User: Which surface does this antibody Fv cover on dihydrodipicolinate reductase from Roseibium sp.?

Target: MTRLAALLIPTLIAGSALAAETRLSGGEITALLPEITAKTYDTFQTFSEDGSTDYRASGRPSTGRWRVEDNRYCSTWNTGGTPIWTCYEVLRDGDTLIWVDPNGERTVNTIERK

Starting design: VH: EVQLVESGGGLVQPGGSLRLSCAASEFDISVYNMSWVRQAPGKGLEWVSVITALGKTYYADSVKGRFTISRDNSKNTLYLQMNSLRAEDTGVYYCARDKQGYFDYWGQGTLVTVSS VL: DIQMTQSPSSLSASVGDRVTITCQASQDVPLWINWYQQKPGKAPKLLIFDITTLQTGVPSRFSASGSGTDFTFTISSLQPEDIATYYCHQSSNFRYTFGQGTRLEIK

Predicted starting complex, target first:
């Protein structure tokens, strides 16, 4: 799924100035996330300025924490004991918001303003 | 290195007003939450107020309606306007950088004394 | 608001001793428990955040653990420079509260 989306969408507009993914800075991430809902076909996620984040996948809710570190979005979903944080580069292209994990794997979201 | 420098403390009578400033250097306050924390003489720490990166404000119940937190991003400076001061507001006031749940840098504090 | 109750309020220990301070919340607390050190006449200093994570530059003799309502802070081998007051702190829902503090002295 991720391979197919990356190959089809960027290649279709390759060589054009119209399709440009922009890496967000830490300040841009901090300002954007509390004002949007991030969605895929069966998930949605919201973000609070107190550092909490609510996620729902196929109707199952989860609550985690998020922070910005070194111009990256970081989250943890481990609510007991030592938190395990995963940090992502954040790319934006219009209403598309992409998490890029440390292995380069992409998770593509559509964003809507709250 | 990150620095936070408070100023504007002093002696004031009950019912008076005072404005505290906190000048920040080596980071941009507009992209962090920023808090005021106070400490009465010989007592523990008490959180007072926070202003978020998006400009929303929150207050401890003990100061709500009397204190106003604000900032001037062009001067990289945090403020606390304190009105209707009471003796129990006496203490050292610290500004702190709020990393969405913890205070990683603190200023040196400024003393506020409310006394007749 | 969530109250944080520290125990003990004060304690004396010898250099090299293991020191334990506890902090109890009045209700279940999210993962946002932090610990600060304050030396006399100085501003507080962050030691530990997110329950267990040491701040950069903090010696490894400091550690913390806990979950739910019960949290523990430990100095594995007390040093003379550790004379201070220690505070726990919770930060849920922008209703930040501190424990009342634990004053630590060297015998």

Advisor: It covers an acidic patch around target Glu35, Glu49 and Asp50, and a neighboring basic strand carrying Arg65 and Arg67. All structures and outcomes here are computed, not measured, and real binding may differ. Binder residues are marked HC or LC for heavy or light chain and numbered sequentially along each chain; unmarked residues are the target's. Each design builds on the best so far, the template.

User: What happens with HC T52R/G101H and LC F94Y?

Advisor: HC Thr52 hydrogen-bonds to Glu49, LC Phe94 rests against Glu49 and Asp50, and HC Gly101 has no steady contact. Predicted affinity falls sharply. No reliable binding pose emerges; all three side chains grow, so crowding is plausible, but no single change can be blamed.

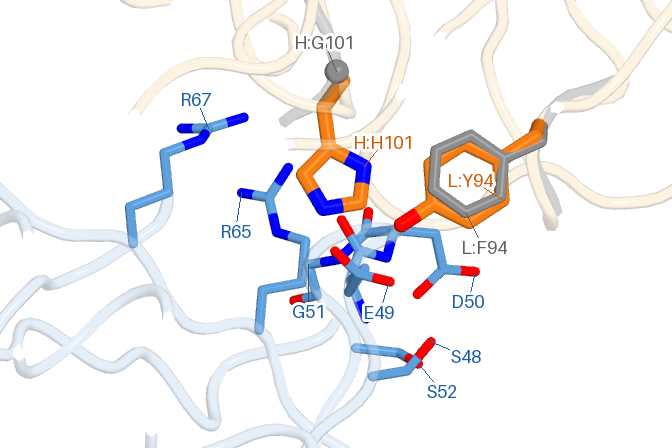
LC F94Y and HC G101H overlaid on the template's pose, with old side chains gray, new ones orange, and target residues including Glu49, Asp50 and Arg65 blue. Dashes in these pictures mark polar contacts in a single prediction; the text goes by what most predictions agree on, which may be fewer bonds.

User: And HC A53G with LC L31M/D50G?

Advisor: HC Ala53 grazes Thr30 and Glu49. LC Leu31 holds Arg65 through packing and a backbone hydrogen bond, while LC Asp50 forms salt bridges with Arg65 and Arg67. The design ranks far lower. Its placement is uncertain, perhaps because two new glycines loosen the loops while removing side-chain contacts.

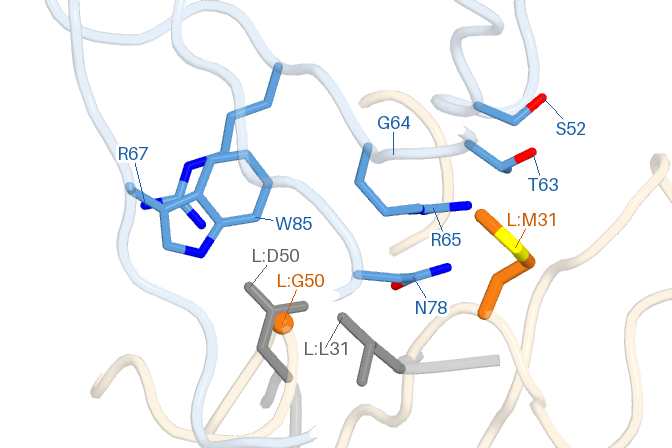
LC L31M/D50G near target Arg65, Arg67 and Trp85.

User: What does HC T52S do?

Advisor: HC Thr52 both hydrogen-bonds to Glu49 and presses against it. The predicted effect is negative. Serine keeps the bond but loses the packing, suggesting that threonine's methyl group contributes to the fit.

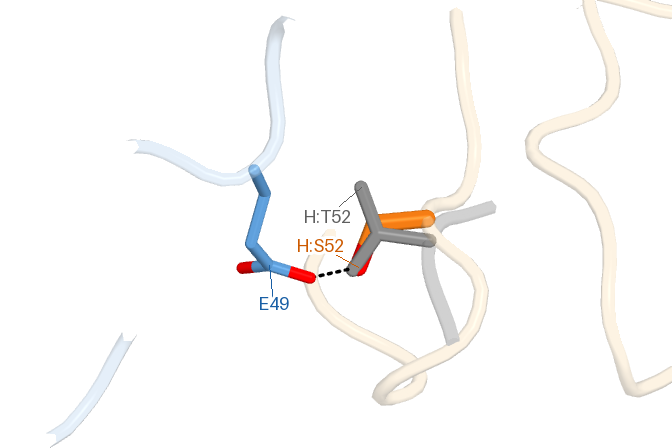
HC T52S beside target Glu49.

User: How about HC L54Y with LC D50Y/F94R?

Advisor: HC Leu54 nestles among Ala31, Pro34, Glu35 and Glu49, its backbone bonding to Glu49. LC Asp50 pairs with the two arginines, and LC Phe94 lies on the acidic patch. Predicted affinity decreases greatly. There is no dependable pose to inspect, though the bulky tyrosines may fit poorly.

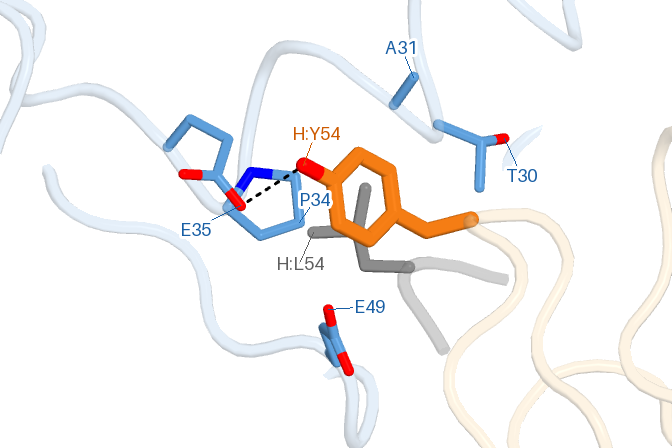
HC L54Y among target Ala31, Pro34, Glu35 and Glu49.

User: What about HC K56R?

Advisor: HC Lys56 only brushes Glu49. Predicted affinity is essentially unchanged, so the template stays. Arginine forms salt bridges with Glu35 and Glu49, but the cost of stripping water from these charges may offset their attraction.

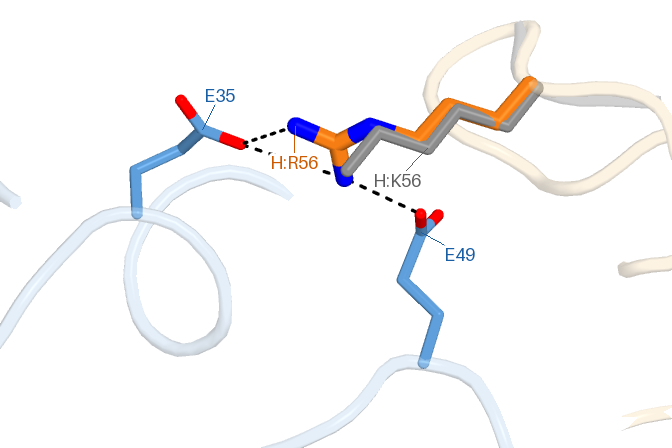
HC K56R with target Glu35 and Glu49.

User: What comes of HC N33K/Y102E with LC W32I?

Advisor: HC Asn33 hydrogen-bonds to the backbone of Glu49, HC Tyr102 leans on Arg67, and LC Trp32 covers Ser52 and Arg65. The combination is expected to reduce affinity severely. The binder has no convincing placement, possibly because two aromatic surfaces and a short hydrogen-bonding side chain go at once.

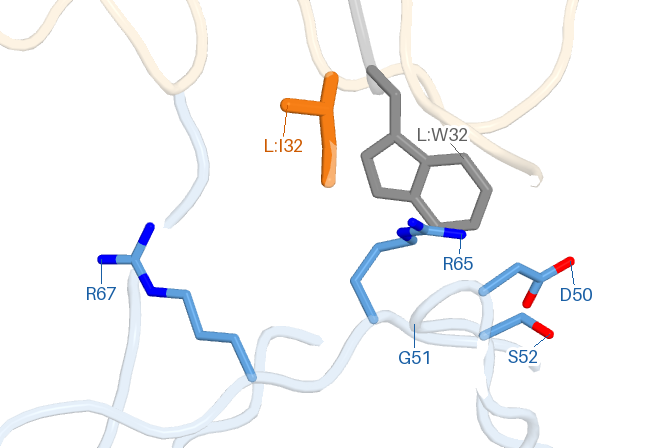
LC W32I near target Gly51, Ser52 and Arg65.

User: And HC V31I/Y102P with LC F94W?

Advisor: HC Val31 touches Gly27, HC Tyr102 meets Arg67, and LC Phe94 contacts Glu49 and Asp50. This design ranks lower. The new residues keep those partners, and LC Asp50 gains contact with Trp85, so the contacts do not explain the decline.

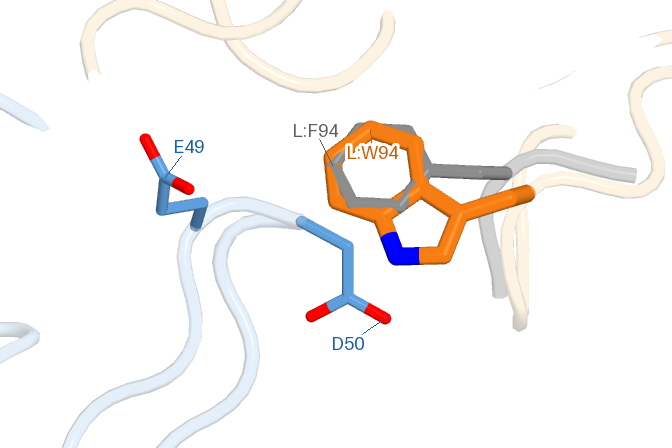
LC F94W beside target Glu49 and Asp50.

User: How does LC L31F fare?

Advisor: LC Leu31 lies against Arg65 and bonds to it through its backbone. The design ranks about level with the template and is not kept. Phenylalanine preserves both interactions and also reaches Gly64, Asn78 and Thr79, so broader contact need not improve a prediction.

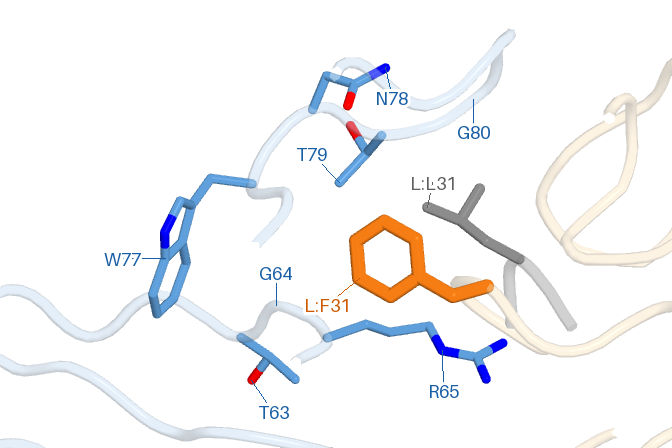
LC L31F near target Gly64, Arg65, Asn78 and Thr79.

User: What about HC L54A/G101D with LC D50Y?

Advisor: HC Leu54 sits between the target's helical residues and Glu49, HC Gly101 has no consistent partner, and LC Asp50 bridges Arg65 and Arg67. The predicted effect is strongly negative. The pose is unresolved; losing leucine's packing may contribute, as may either accompanying change.

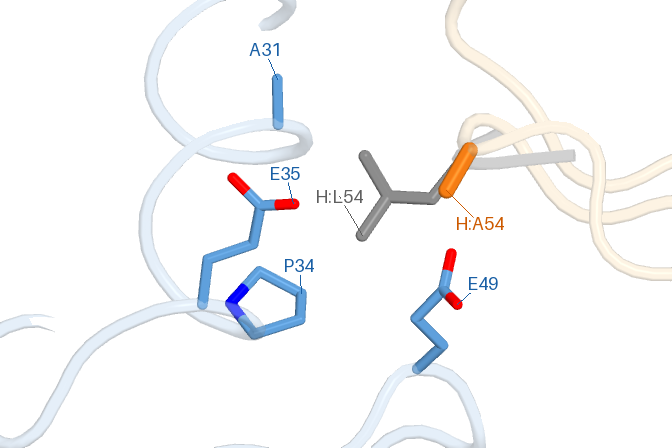
HC L54A overlaid on the template's pose, with target Ala31, Pro34, Glu35 and Glu49.

User: What does LC D50T do?

Advisor: LC Asp50 makes salt bridges to Arg65 and Arg67. Predicted affinity rises, and this becomes the template. Threonine hydrogen-bonds to Arg65 and Trp85 and fits against Pro83 and Trp85. Nearby, LC Pro30 now meets Asn78 and LC Leu31 meets Trp77, although HC Lys99 comes close to the similarly charged Arg67. A small side chain offering both a hydroxyl and a methyl seems to suit this partly nonpolar spot better than a charge does.

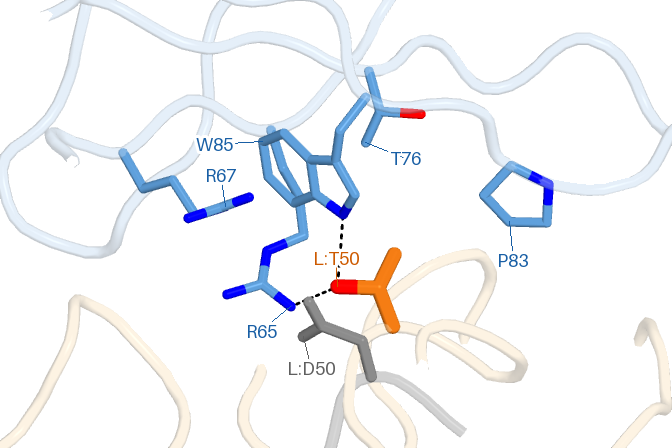
LC D50T among target Arg65, Arg67, Pro83 and Trp85.

User: And LC P30R?

Advisor: LC Pro30 rests against Asn78 in the template. Predicted affinity falls steeply. No trustworthy pose shows why, though in this sequence the loop may depend on proline's rigidity, or tolerate extra positive charge poorly near Arg65.

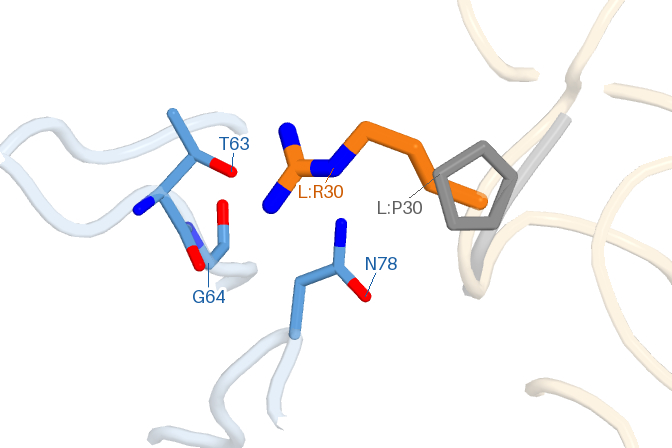
LC P30R overlaid on the template's pose, with target Thr63, Gly64 and Asn78.

User: What happens with LC P30R/W32F/N34D?

Advisor: LC Pro30 contacts Asn78, LC Trp32 covers Gly51, Ser52 and Arg65, and LC Asn34 scarcely reaches Arg65. Together the changes are expected to enhance affinity, and all three enter the template.

LC Asp34 forms a salt bridge with Arg65, LC Phe32 keeps tryptophan's partners, and LC Arg30 merely skims Ser52, Thr63 and Asn78. Arg65 also gains packing from LC Thr50 and a hydrogen bond from LC Ser91, while the hydrogen bond to Trp85 passes from LC Thr50 to LC Thr53. Since LC P30R alone ranks far lower, one or both companions probably compensate, perhaps by enclosing Arg65 more snugly.

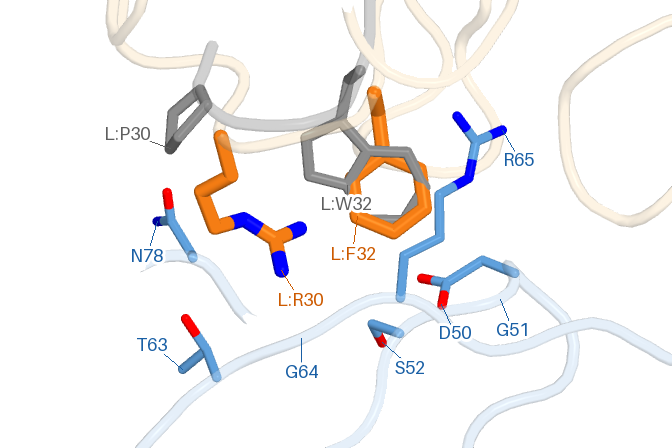
LC P30R/W32F near target Gly51, Ser52, Arg65 and Asn78.

User: How about HC K99R?

Advisor: HC Lys99 now hydrogen-bonds to the backbone of Val68 and forms a salt bridge with Glu69. The predicted effect is neutral, leaving the template as it is. Arginine makes the same bonds while sitting near the positive Arg67, so it appears to do much the same job.

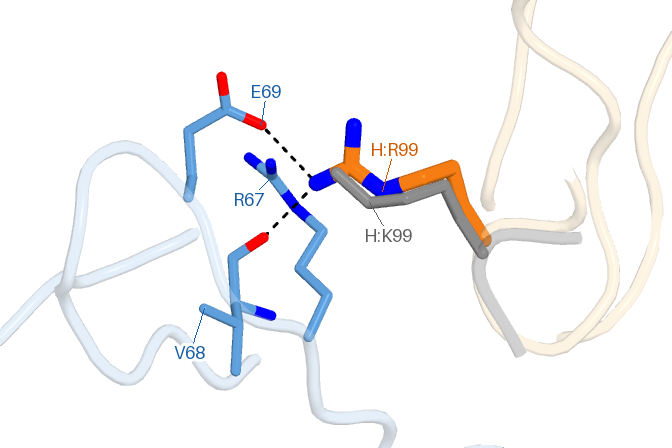
HC K99R beside target Arg67, Val68 and Glu69.

User: And HC V31S/K56R/K99R?

Advisor: HC Val31 touches Gly27, HC Lys56 grazes Glu49, and HC Lys99 engages Val68 and Glu69. Predicted affinity increases, making this the template. HC Ser31 only brushes Gly27 and Thr30, HC Arg56 pairs with Glu35 and Glu49, and HC Arg99 retains lysine's bonds, close to Arg67. LC Asn93 adds a backbone hydrogen bond to target Asp50. Each arginine is neutral alone, HC Arg56 on an earlier template, so the gain may come from the serine, the combination or the altered surroundings.

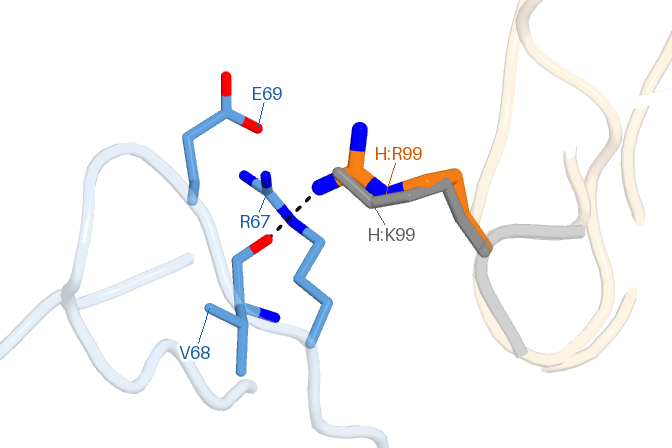
HC K99R with target Arg67, Val68 and Glu69.

User: What about HC R99H with LC L31I/F32W?

Advisor: HC Arg99 bonds to Val68 and Glu69. LC Leu31 contacts Gly64, Arg65, Thr76, Trp77, Asn78 and Pro83, while LC Phe32 covers Gly51, Ser52 and Arg65. The design ranks much lower. With no credible pose, the cause is uncertain: shorter, mostly uncharged histidine may lose the salt bridge, and isoleucine branches differently from leucine. Earlier templates accommodate LC Trp32, though with different neighbors.

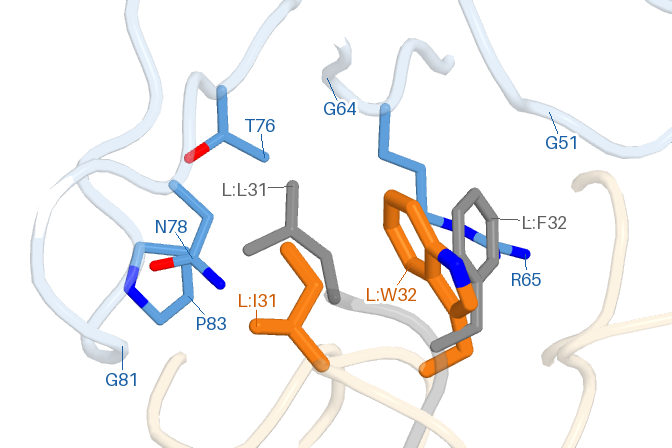
LC L31I/F32W near target Gly51, Arg65, Asn78 and Pro83.

User: Which design ranks highest overall?

Advisor: The one carrying HC V31S/K56R/K99R and LC P30R/W32F/N34D/D50T. It ranks far higher than the start, with a confidently predicted interface.

Final design: VH: EVQLVESGGGLVQPGGSLRLSCAASEFDISSYNMSWVRQAPGKGLEWVSVITALGRTYYADSVKGRFTISRDNSKNTLYLQMNSLRAEDTGVYYCARDRQGYFDYWGQGTLVTVSS VL: DIQMTQSPSSLSASVGDRVTITCQASQDVRLFIDWYQQKPGKAPKLLIFTITTLQTGVPSRFSASGSGTDFTFTISSLQPEDIATYYCHQSSNFRYTFGQGTRLEIK

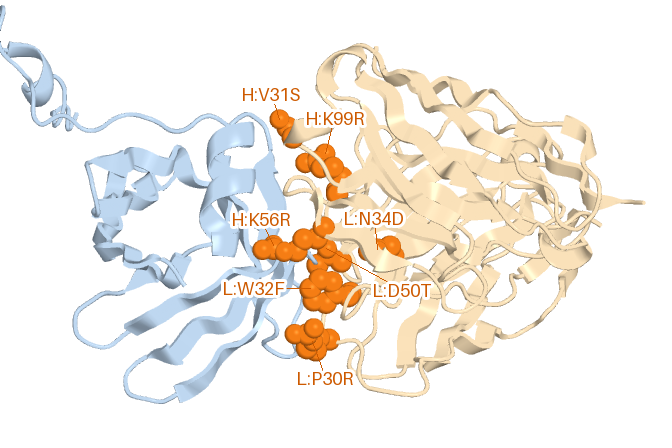
The final complex, with the target pale blue, the binder pale orange, and side chains that differ from the start as orange spheres.

User: What does this target want from a binder?

Advisor: The predictions favor surrounding Glu49 and Arg65 with both polar bonds and close packing. At Glu49, that means the hydrogen-bonding amide of HC Asn33, threonine over serine at HC 52, and nonpolar cover from HC Leu54 and LC Phe94. Positive side chains at HC 56 and HC 99 reach nearby glutamates, though neither arginine improves the ranking alone.

Around Arg65, they favor leucine or a comparable packing surface at LC 31, an aromatic ring at LC 32 and an acid at LC 34, the last two supported only in combination. The clearest single gain is small, neutral LC Thr50, which links Arg65 with Pro83 and Trp85.

They disfavor LC P30R without its companion changes, and replacing several established contact residues at once with side chains of very different size or charge.